# Shaping an antibody against a carboxymuconolactone decarboxylase-like protein

The surface this antibody Fv covers combines a polar N-terminal loop, a helical patch with exposed hydrophobic side chains, and a charged rim. It belongs to a bacterial carboxymuconolactone decarboxylase-like domain-containing protein. Every structure and binding outcome here is computed, not measured.

Target sequence: MEQRMDLAGEIPAAYKAMMGLEAFVQSTGVEKSLLELIKIRASQINGCAFCIDMHTKDARKAGESEQRIYMLNAWREAPFYSDEERAVLALTESVTLVTQGHVPDDVYSEAERHFDTKRLGEIIMAIVTINAWNRIAITTRMMPQ

Starting antibody: VH: QVQLQESGPGLVKPSETLSLTCTVSGFIIRRYVWHWVRQAPGKGLEWLGVIRSRGSTDYNTPFTSRLTISVDTSKNQFSLKLSSVTAADTAVYYCARFFFLYGDHWGQGTLVTVSS VL: EIVLTQSPDFQSVTPKEKVTITCRASQSVGIILHWYQQKPDQSPKLLIKHASKSASGIPSRFSGSGSGTDFTLTINSLEAEDAATYYCQQFEGTSYTFGQGTKLEIK

Here is the predicted structure of the unmutated complex.
């Protein structure tokens, strides 16, 4: 399997725009461990090997346990995640799978119990941003390293 | 395994054309974009230009009138020509891949001396 | 055109010290700012990409931070092999620009 194109090299202005979204997400007060869970879970759902490889390595480098990463696709059945994390994972799944039922009111309401409006907006943008990266990486066949 | 290798004459006379080729192995050249960077002795790195998969180029402003970068996909190579050289063009010349806008693979560099 | 100005130009340091190198951009570059190490007679080697993410195989003593116009490369507990020249690099418009370099001499 070969990469289809070098999108950043071909249209660097578009890559810069994506990095602007990434820089925004990094500038928020959302905990880095939570951002990595969002990124891994969305990437698992979309099947992005490049993004799964990158973000699982980043999470482990930042101290995330291997067991929490292994069980993430089954987070509902595992006791390893806080209520706050579970709310974000449910939101991540709904936003990623938006065509399969949109974002249900109970999912959104549970997220509201844990995060104020500003923080919830930042979390939504983190989910949107990783989904955009997933689509770029999958379409251009970026390979895990 | 990815390797970039510069080749070409190490000595060029003033007013003539400096010509270098980069041979790429481990990548299909048309799948990426390719750069030339140089470094005068004791000085810093200077970006020269980029060539994209279909042959479009961007050059650093001081070089736009003298620099030509070209690609030969059948040989998996890209090349640099710098016309009307002077002693100021004496440098180590690097070919490189810039992926995600940073240089992640570099050739070993080749010194080109411009001298009578 | 964006100018990258590094500080200091040169620094002599003792092993195991912490060293901080700065790069200031004349205009915002967001997080599109990268750091390279170049040892004598060698090609540049990528250390830090996108301001803060380590390249593959880079020792944990190297870290980067910053966004916008002000960026920092930090080397914790220097080792003798870290004697090198360090460059920052950015992209804006169609142009790639390097800082002028910071030479570190150990001992």
């Amino acid at each position: 399997m070969e990469q289809r194109m070098d999108l950043a090299g071909e249209i660097p202005a578009a890559y810069k725009a994506m990095m602007g979204l990434e820089a925004f997400v990094q500038s928020t007060g959302v905990e880095k461990s939570l951002l990595e869970l969002i990124k891994i879970r969305a990437s698992q759902i979309n099947g992005c090997a490049f993004c799964i490889d990158m973000h699982t390595k980043d999470a482990r480098k930042a101290g995330e346990s291997e067991q929490r990463i292994y069980m993430l696709n089954a987070w509902r059945e595992a006791p390893f995640y806080s209520d706050e994390e579970r709310a974000v994972l449910a939101l991540t799944e709904s936003v990623t799978l938006v065509t399969q039922g949109h974002v249900p009111d109970d999912v959104y309401s549970e997220a509201e119990r844990h995060f104020d409006t500003k923080r919830l907006g930042e979390i939504i943008m983190a989910i949107v941003t990783i989904n955009a990266w997933n689509r770029i990486a999958i379409t251009t066949r970026m390979m895990p390293q | 395994q990815v390797q970039l290798q510069e080749s070409g004459p190490g000595l060029v006379k003033p007013s003539e054309t400096l010509s270098l080729t980069c041979t790429v192995s481990g990548f299909i050249i048309r799948r990426y974009v390719w750069h030339w960077v140089r470094q005068a002795p004791g000085k810093g790195l200077e970006w020269l230009g980029v060539i994209r998969s279909r042959g479009s180029t961007d050059y650093n402003t001081p070089f736009t009138s003298r620099l030509t970068i070209s690609v030969d996909t059948s040989k998996n190579q890209f090349s640099l020509k710098l016309s009307s050289v002077t002693a100021a063009d004496t440098a180590v010349y690097y070919c490189a891949r810039f992926f995600f806008l940073y240089g992640d693979h570099w050739g070993q560099g080749t010194l080109v001396t411009v001298s009578s | 055109e964006i100018v990258l100005t590094q500080s200091p130009d040169f620094q002599s340091v003792t092993p195991k010290e912490k060293v901080t190198i700065t790069c200031r951009a004349s205009q915002s570059v967001g997080i599109i700012l990268h750091w390279y190490q170049q040892k004598p007679d060698q090609s540049p080697k990528l250390l830090i990409k996108h301001a803060s993410k380590s390249a593959s195989g880079i020792p944990s003593r190297f870290s980067g931070s910053g966004s916008g116009t002000d960026f920092t490369l930090t080397i914790n507990s220097l080792e003798a092999e870290d004697a090198a020249t360090y460059y920052c690099q950015q992209f804006e418009g169609t142009s790639y620009t390097f800082g002028q370099g910071t030479k570190l001499e150990i001992k």

Antibody residues carry HC (heavy chain) or LC (light chain) and are numbered sequentially along each chain; unprefixed residues are the target's. Each variant is built on and compared with the current lead, initially the starting antibody.

## The helical patch and its surroundings

The first variant combines HC Phe100→Leu, LC Ile31→Leu and LC Phe91→Gln. HC Phe100 rests against Tyr15, Phe50 and Met142, LC Ile31 against Met19 and Ala23, and LC Phe91 against Pro12. Predicted binding is improved, and this becomes the current lead. HC Leu100 gives up Phe50, LC Gln91 adds a backbone hydrogen bond to Lys16, and HC Leu101 reaches Pro12. Smaller side chains may let the loops settle against the helix.

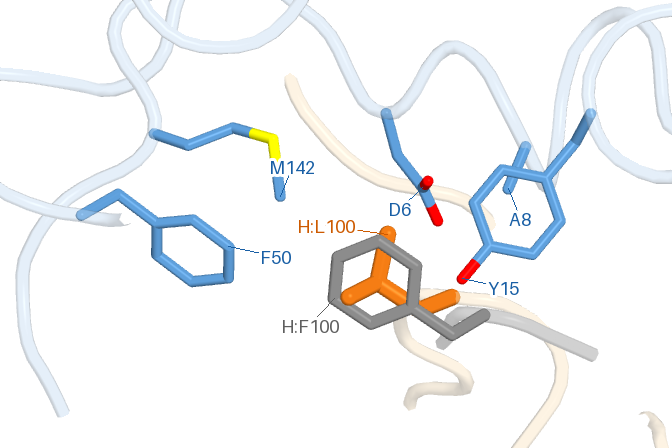
HC Phe100→Leu near Tyr15, Phe50 and Met142, with the old side chain gray, the new one orange and target residues blue. The close-ups each come from a single predicted structure, whose polar contacts are dashed; the text follows the consensus of the predictions, so the two can differ.

Next come HC Arg31→Tyr, HC Ser53→Met and HC Leu100→Ile. The arginine touches Arg4, the serine hydrogen-bonds twice to Glu10, and the leucine contacts Tyr15 and Met142. Predicted binding is reduced. The antibody shifts, placing HC Tyr31 against Met1 and Glu2, and HC Met53 against Gln3, Met5 and Asp6. This packing probably fails to repay the lost Glu10 bonds.

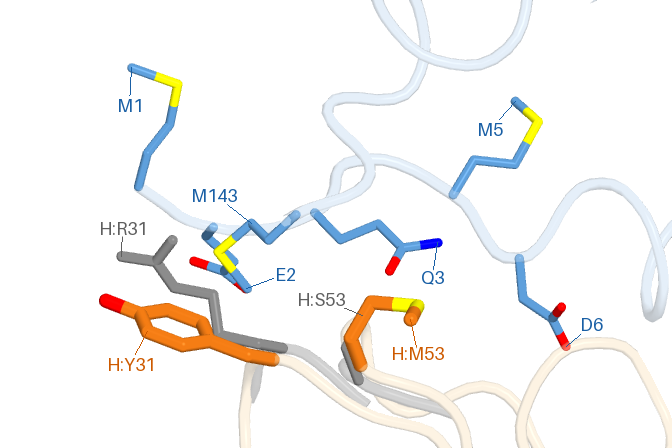
HC Arg31→Tyr and HC Ser53→Met near Met1, Glu2, Gln3 and Asp6, with the old binder laid onto the new pose.

LC Lys53→Tyr replaces the salt-bridge partner of Asp58, while LC Val29→Tyr and LC Tyr96→Phe alter residues with no lasting target contact. The result is a predicted loss. LC Tyr53 hydrogen-bonds to Gln26 and LC Tyr29 touches Lys16, but LC Gln91 loses its bond to Lys16. That loss and the missing charge pair are plausible costs.

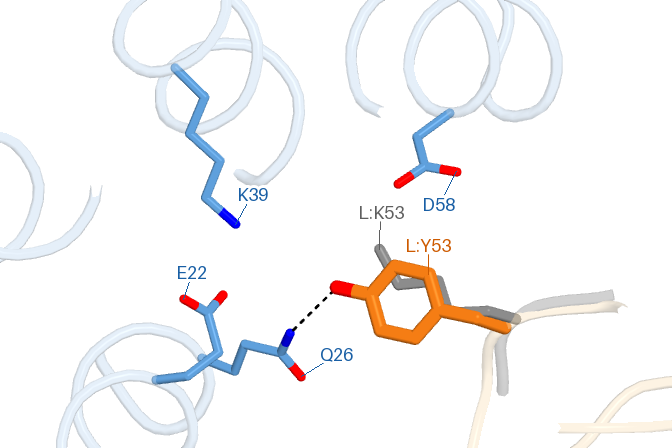
LC Lys53→Tyr beside Gln26 and Asp58.

HC Phe99→Leu and HC Leu100→Asn change neighbors that share Met142 and touch Asp6 and Tyr15, respectively. Predicted binding is essentially unchanged, so the current lead stays. Both leave Met142, and HC Asn100 trades Tyr15 for a backbone hydrogen bond to Asp6, which may offset the lost packing.

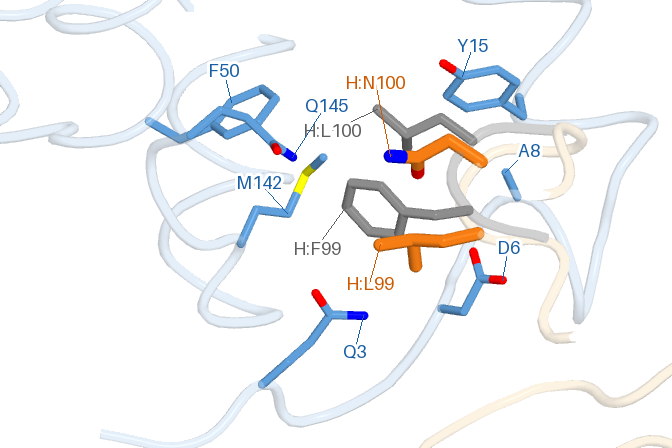
HC Phe99→Leu and HC Leu100→Asn near Asp6, Tyr15 and Met142.

HC Ser53→Glu alters a hydrogen-bond partner of Glu10, and LC Glu92→Leu the salt-bridge partner of Lys16. Predicted binding is reduced. HC Glu53 keeps the backbone bond but brings a negative charge beside Glu10, while LC Leu92 only grazes Lys16. Added repulsion and lost attraction could both contribute.

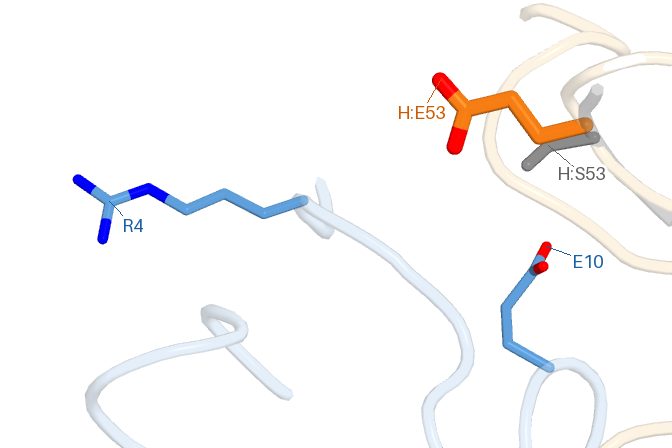
HC Ser53→Glu with Arg4 and Glu10.

Another variant joins HC Tyr32→Phe, HC Arg52→Ser and HC Leu101→Phe. The tyrosine hydrogen-bonds to Glu2 and the arginine to the Gly9 backbone, while the leucine nestles among Ala8, Pro12 and Tyr15. A large predicted loss follows. The antibody cannot be placed reliably, so no new contacts are available to explain it.

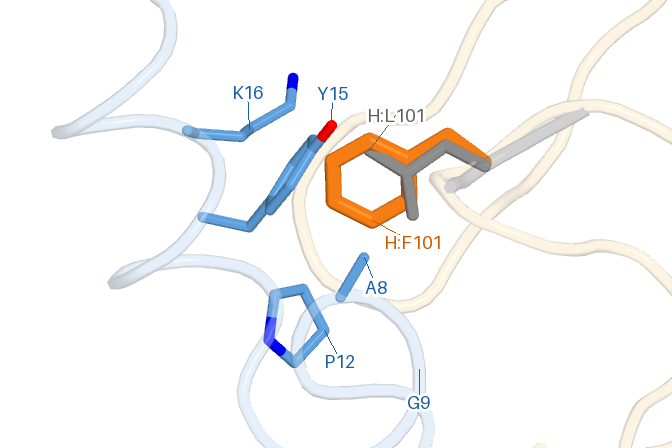
HC Leu101→Phe with Ala8, Pro12 and Tyr15.

HC Leu101→Trp changes the same niche, alongside HC Ile28→His, which sits against Glu2, and LC Leu31→Ala, against Met19 and Ala23. Predicted binding is greatly reduced, again without a trustworthy arrangement. Both variants put an aromatic ring at HC position 101, suggesting limited room, although neither tests it alone.

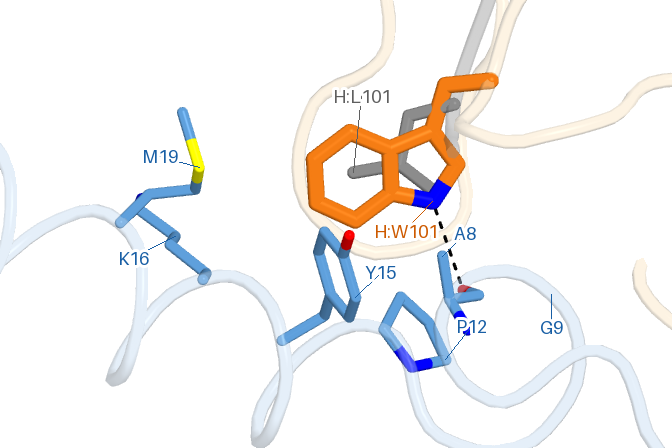
HC Leu101→Trp with Ala8, Pro12, Tyr15 and Met19.

## The N-terminal loop and the Tyr15 pocket

HC Arg31→Asn changes the residue touching Arg4, and LC Gln91→Phe the one engaging Pro12 and Lys16. Predicted binding is about the same, and neither swap is kept. HC Asn31 hydrogen-bonds to the backbones of Gln3 and Asp6, perhaps balancing the Lys16 bond that LC Phe91 lacks.

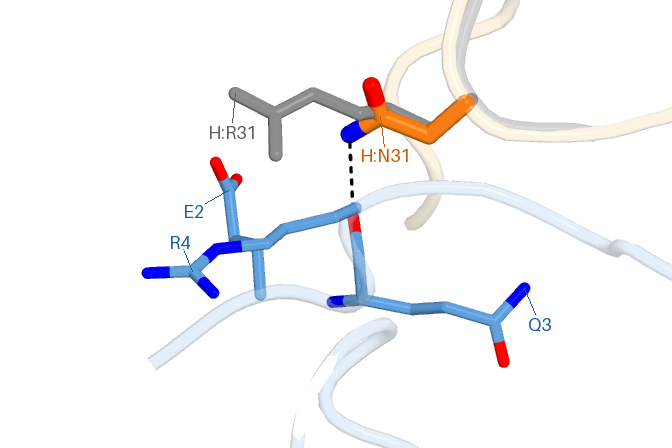
HC Arg31→Asn beside Glu2, Gln3 and Arg4.

LC Gln91→Phe is now paired with HC Tyr32→His, where tyrosine hydrogen-bonds to Glu2 and leans on Gln3. A large predicted gain makes this the current lead. HC His32 bonds to both residues, the HC Arg31 backbone bonds to Gln3, and LC Phe91 touches Pro12 and Lys16. A compact ring with two polar nitrogens plausibly suits this loop, though the gain belongs to the pair of swaps.

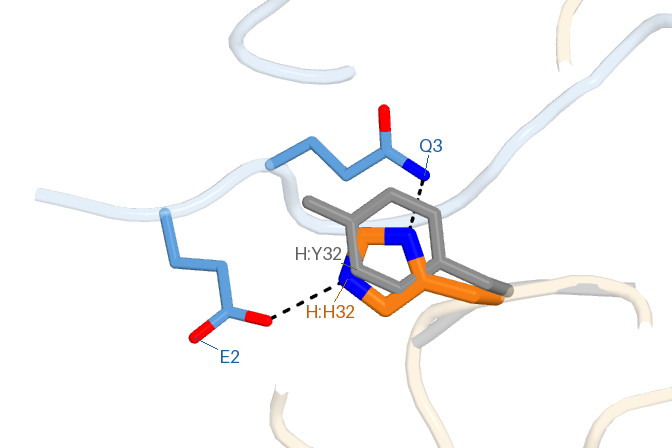
HC Tyr32→His beside Glu2 and Gln3.

HC Arg31→Leu and HC His32→Leu replace those partners of Glu2 and Gln3, while LC Ser54→Asp changes a hydrogen-bond partner of Lys61. Predicted binding is sharply reduced. LC Asp54 forms a salt bridge with Lys61, but both leucines scarcely meet the target. Their side chains cannot hydrogen-bond, which likely loosens the hold on the polar loop.

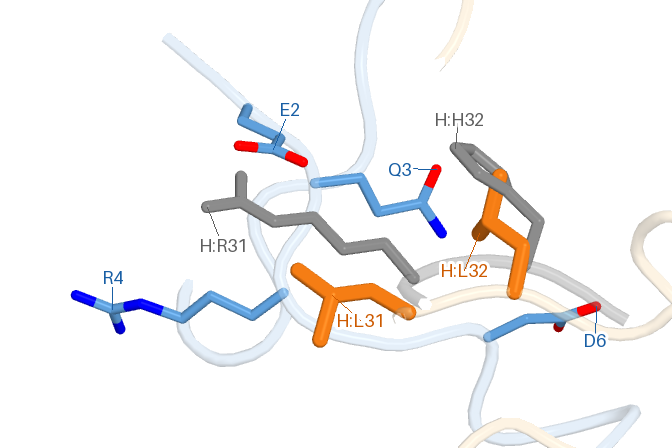
HC Arg31→Leu and HC His32→Leu with Glu2, Gln3, Arg4 and Asp6.

HC Ser53→Asn, at Glu10, accompanies HC Leu100→Trp, where leucine contacts Tyr15 and Met142 and now bonds to Asp6 through its backbone. The predicted loss is large. Tryptophan additionally reaches Ala8, Trp133 and Ile136, but HC Phe99 leaves Asp6, and HC Asn53 keeps only the backbone bond to Glu10. The extra bulk may disturb its neighbors: more contact need not mean better fit.

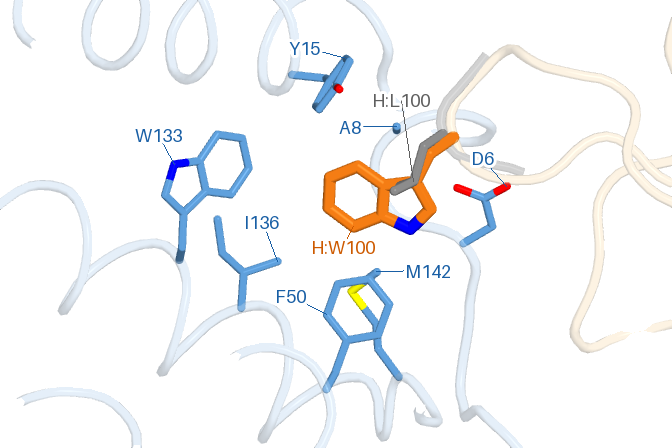
HC Leu100→Trp among Ala8, Tyr15, Trp133, Ile136 and Met142.

HC His32→Asn alters the partner of Glu2 and Gln3, and HC Tyr102→Phe a residue without persistent contact. Predicted binding is effectively unchanged, leaving the current lead in place. HC Asn32 preserves both hydrogen bonds, suggesting that they matter more than the ring.

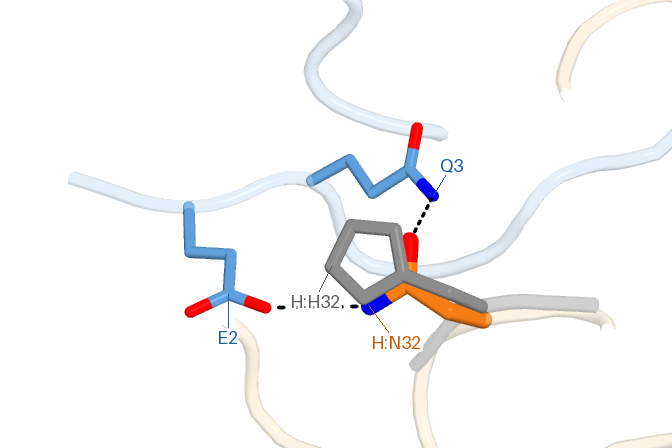
HC His32→Asn beside Glu2 and Gln3.

HC Phe98→Leu, where phenylalanine only brushes Asp6, comes with HC Leu100→Asn, at Asp6, Tyr15 and Met142. Predicted binding is reduced. HC Asn100 retains only Tyr15, and HC Val33 and HC Phe99 lose Asp6. Asparagine earlier gained a bond to Asp6 but here loses one, which may explain the different outcome.

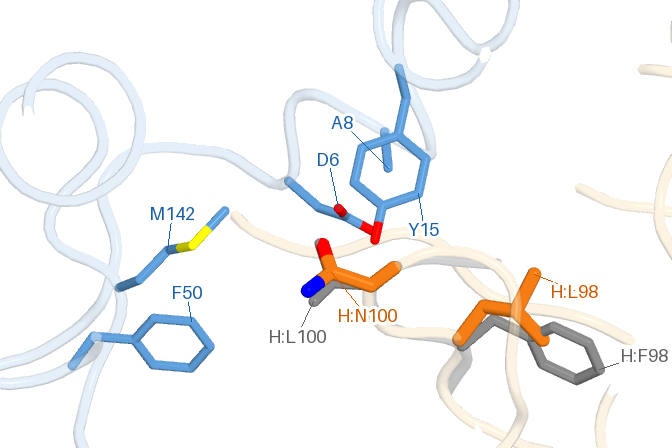
HC Phe98→Leu and HC Leu100→Asn near Asp6, Tyr15 and Met142.

HC Arg31→His, HC Ser53→Gly and LC Phe91→Tyr come together. The arginine engages Glu2 and Gln3, the serine Glu10, and the phenylalanine Pro12 and Lys16. Predicted binding holds about level, and the swaps are set aside. HC Gly53 nearly leaves Glu10 and LC Tyr91 loses Lys16, but HC His31 bonds to the Arg4 backbone, possibly compensating.

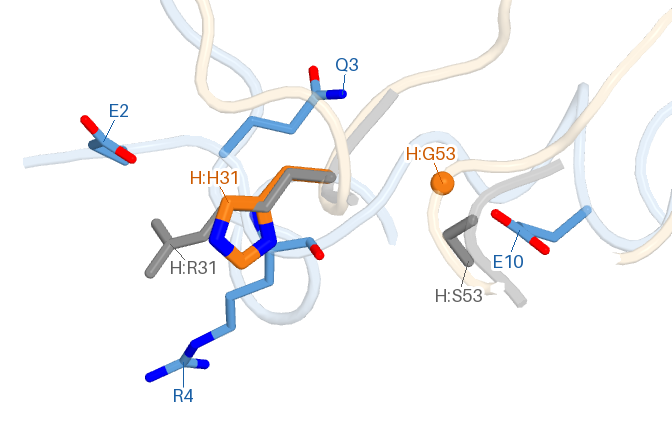
HC Arg31→His and HC Ser53→Gly with Glu2, Gln3, Arg4 and Glu10.

## The helix from Pro12 to Met19

LC Leu31→Ile changes the residue on Met19 and Ala23, and LC Phe91→Gln the ring on Pro12 and Lys16. Predicted binding is improved, and both swaps enter the current lead. LC Ile31 keeps Met19, LC Gln91 bonds to Lys16 through both backbone and side chain, and HC Leu101 regains Pro12. These additions probably outweigh the packing that LC His50 loses on Tyr15 and Met19.

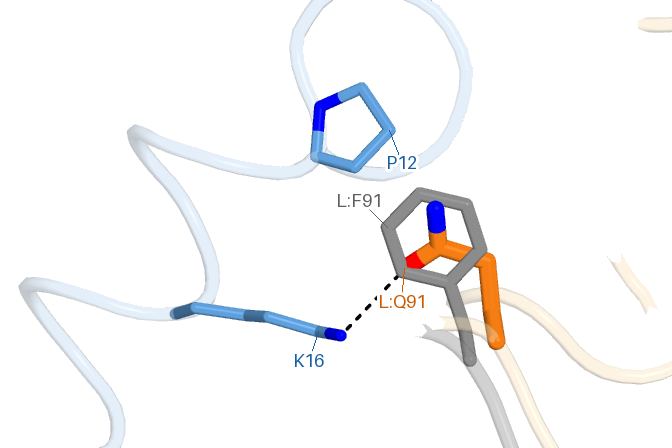
LC Phe91→Gln beside Pro12 and Lys16.

HC Arg31→Asn, HC Leu100→Phe and LC Gln91→Phe follow. The arginine spans Glu2 to Arg4, the leucine meets Asp6, Tyr15 and Met142, and the glutamine holds Pro12 and Lys16. Together they bring a large predicted loss. HC Phe100 adds Ala8, but HC Asn31 leaves Glu2, LC Phe91 lacks the Lys16 bonds, and HC Leu101 loses Pro12. The rings may hinder seating on the helix.

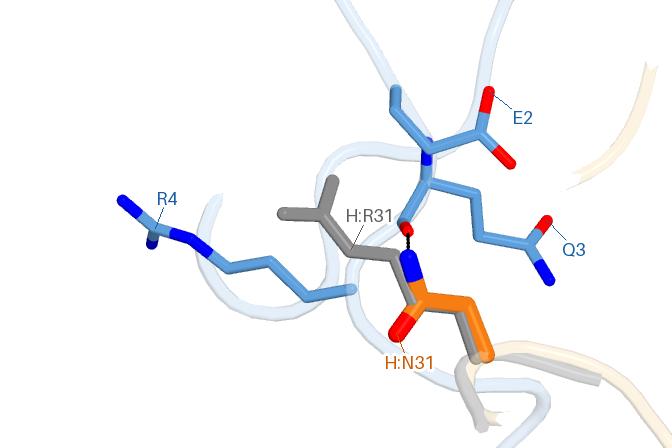
HC Arg31→Asn with Glu2, Gln3 and Arg4.

HC Phe27→Asp, at a glancing contact with Glu2, joins HC Leu100→Asn, at Tyr15 and Met142, and LC His50→Phe, where histidine hydrogen-bonds to Tyr15. Predicted binding is greatly reduced. LC Phe50 merely rests on Tyr15, HC Asn100 loses Met142, and HC Ile28 and HC His32 lose their bonds to Glu2. HC Asp27 makes no stable contact, but its charge may repel that glutamate.

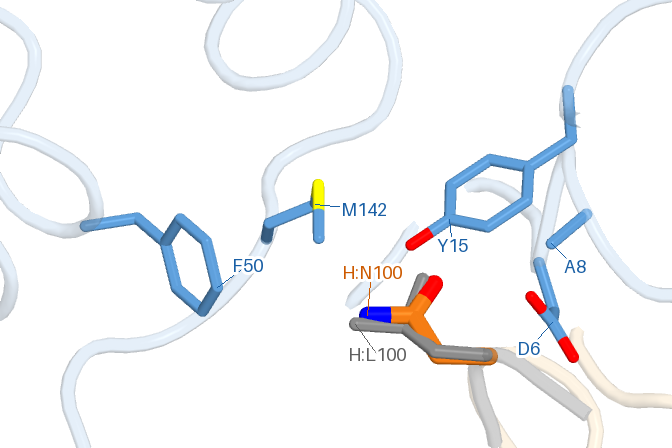
HC Leu100→Asn near Asp6, Tyr15 and Met142.

## The whole interface

The best design carries HC Tyr32→His, HC Phe100→Leu and LC Phe91→Gln, with LC position 31 back at isoleucine. Its interface is modelled with confidence, and predicted binding is greatly improved over the start.

Final antibody: VH: QVQLQESGPGLVKPSETLSLTCTVSGFIIRRHVWHWVRQAPGKGLEWLGVIRSRGSTDYNTPFTSRLTISVDTSKNQFSLKLSSVTAADTAVYYCARFFLLYGDHWGQGTLVTVSS VL: EIVLTQSPDFQSVTPKEKVTITCRASQSVGIILHWYQQKPDQSPKLLIKHASKSASGIPSRFSGSGSGTDFTLTINSLEAEDAATYYCQQQEGTSYTFGQGTKLEIK

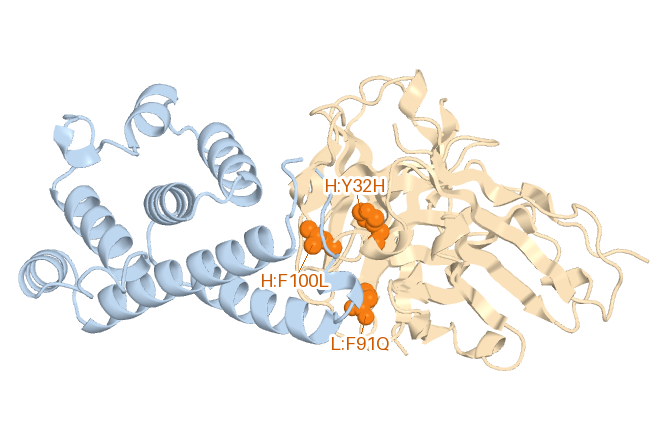
The final complex, with the target pale blue, the binder pale orange and side chains that differ from the start as orange spheres.

Because swaps always come in groups, preferences at single positions are inferences. Along the N-terminal loop, the predictions favor hydrogen bonding: histidine or asparagine at HC position 32 for Glu2 and Gln3, beside a polar residue such as HC Arg31. Around Tyr15 they favor medium-sized hydrophobic side chains, HC Leu100 and HC Leu101, with LC Ile31 and LC Ile32 covering Met19 and LC His50 bonding to Tyr15.

At the rim they favor polar or oppositely charged partners: HC Arg52 and HC Ser53 for Glu10, LC Gln91 and LC Glu92 for Lys16, and LC Lys53 for Asp58. They disfavor variants with aromatic bulk at HC positions 100 or 101, leucines at HC positions 31 and 32, acidic residues near Glu2 or Glu10, or broken salt bridges to Lys16 or Asp58.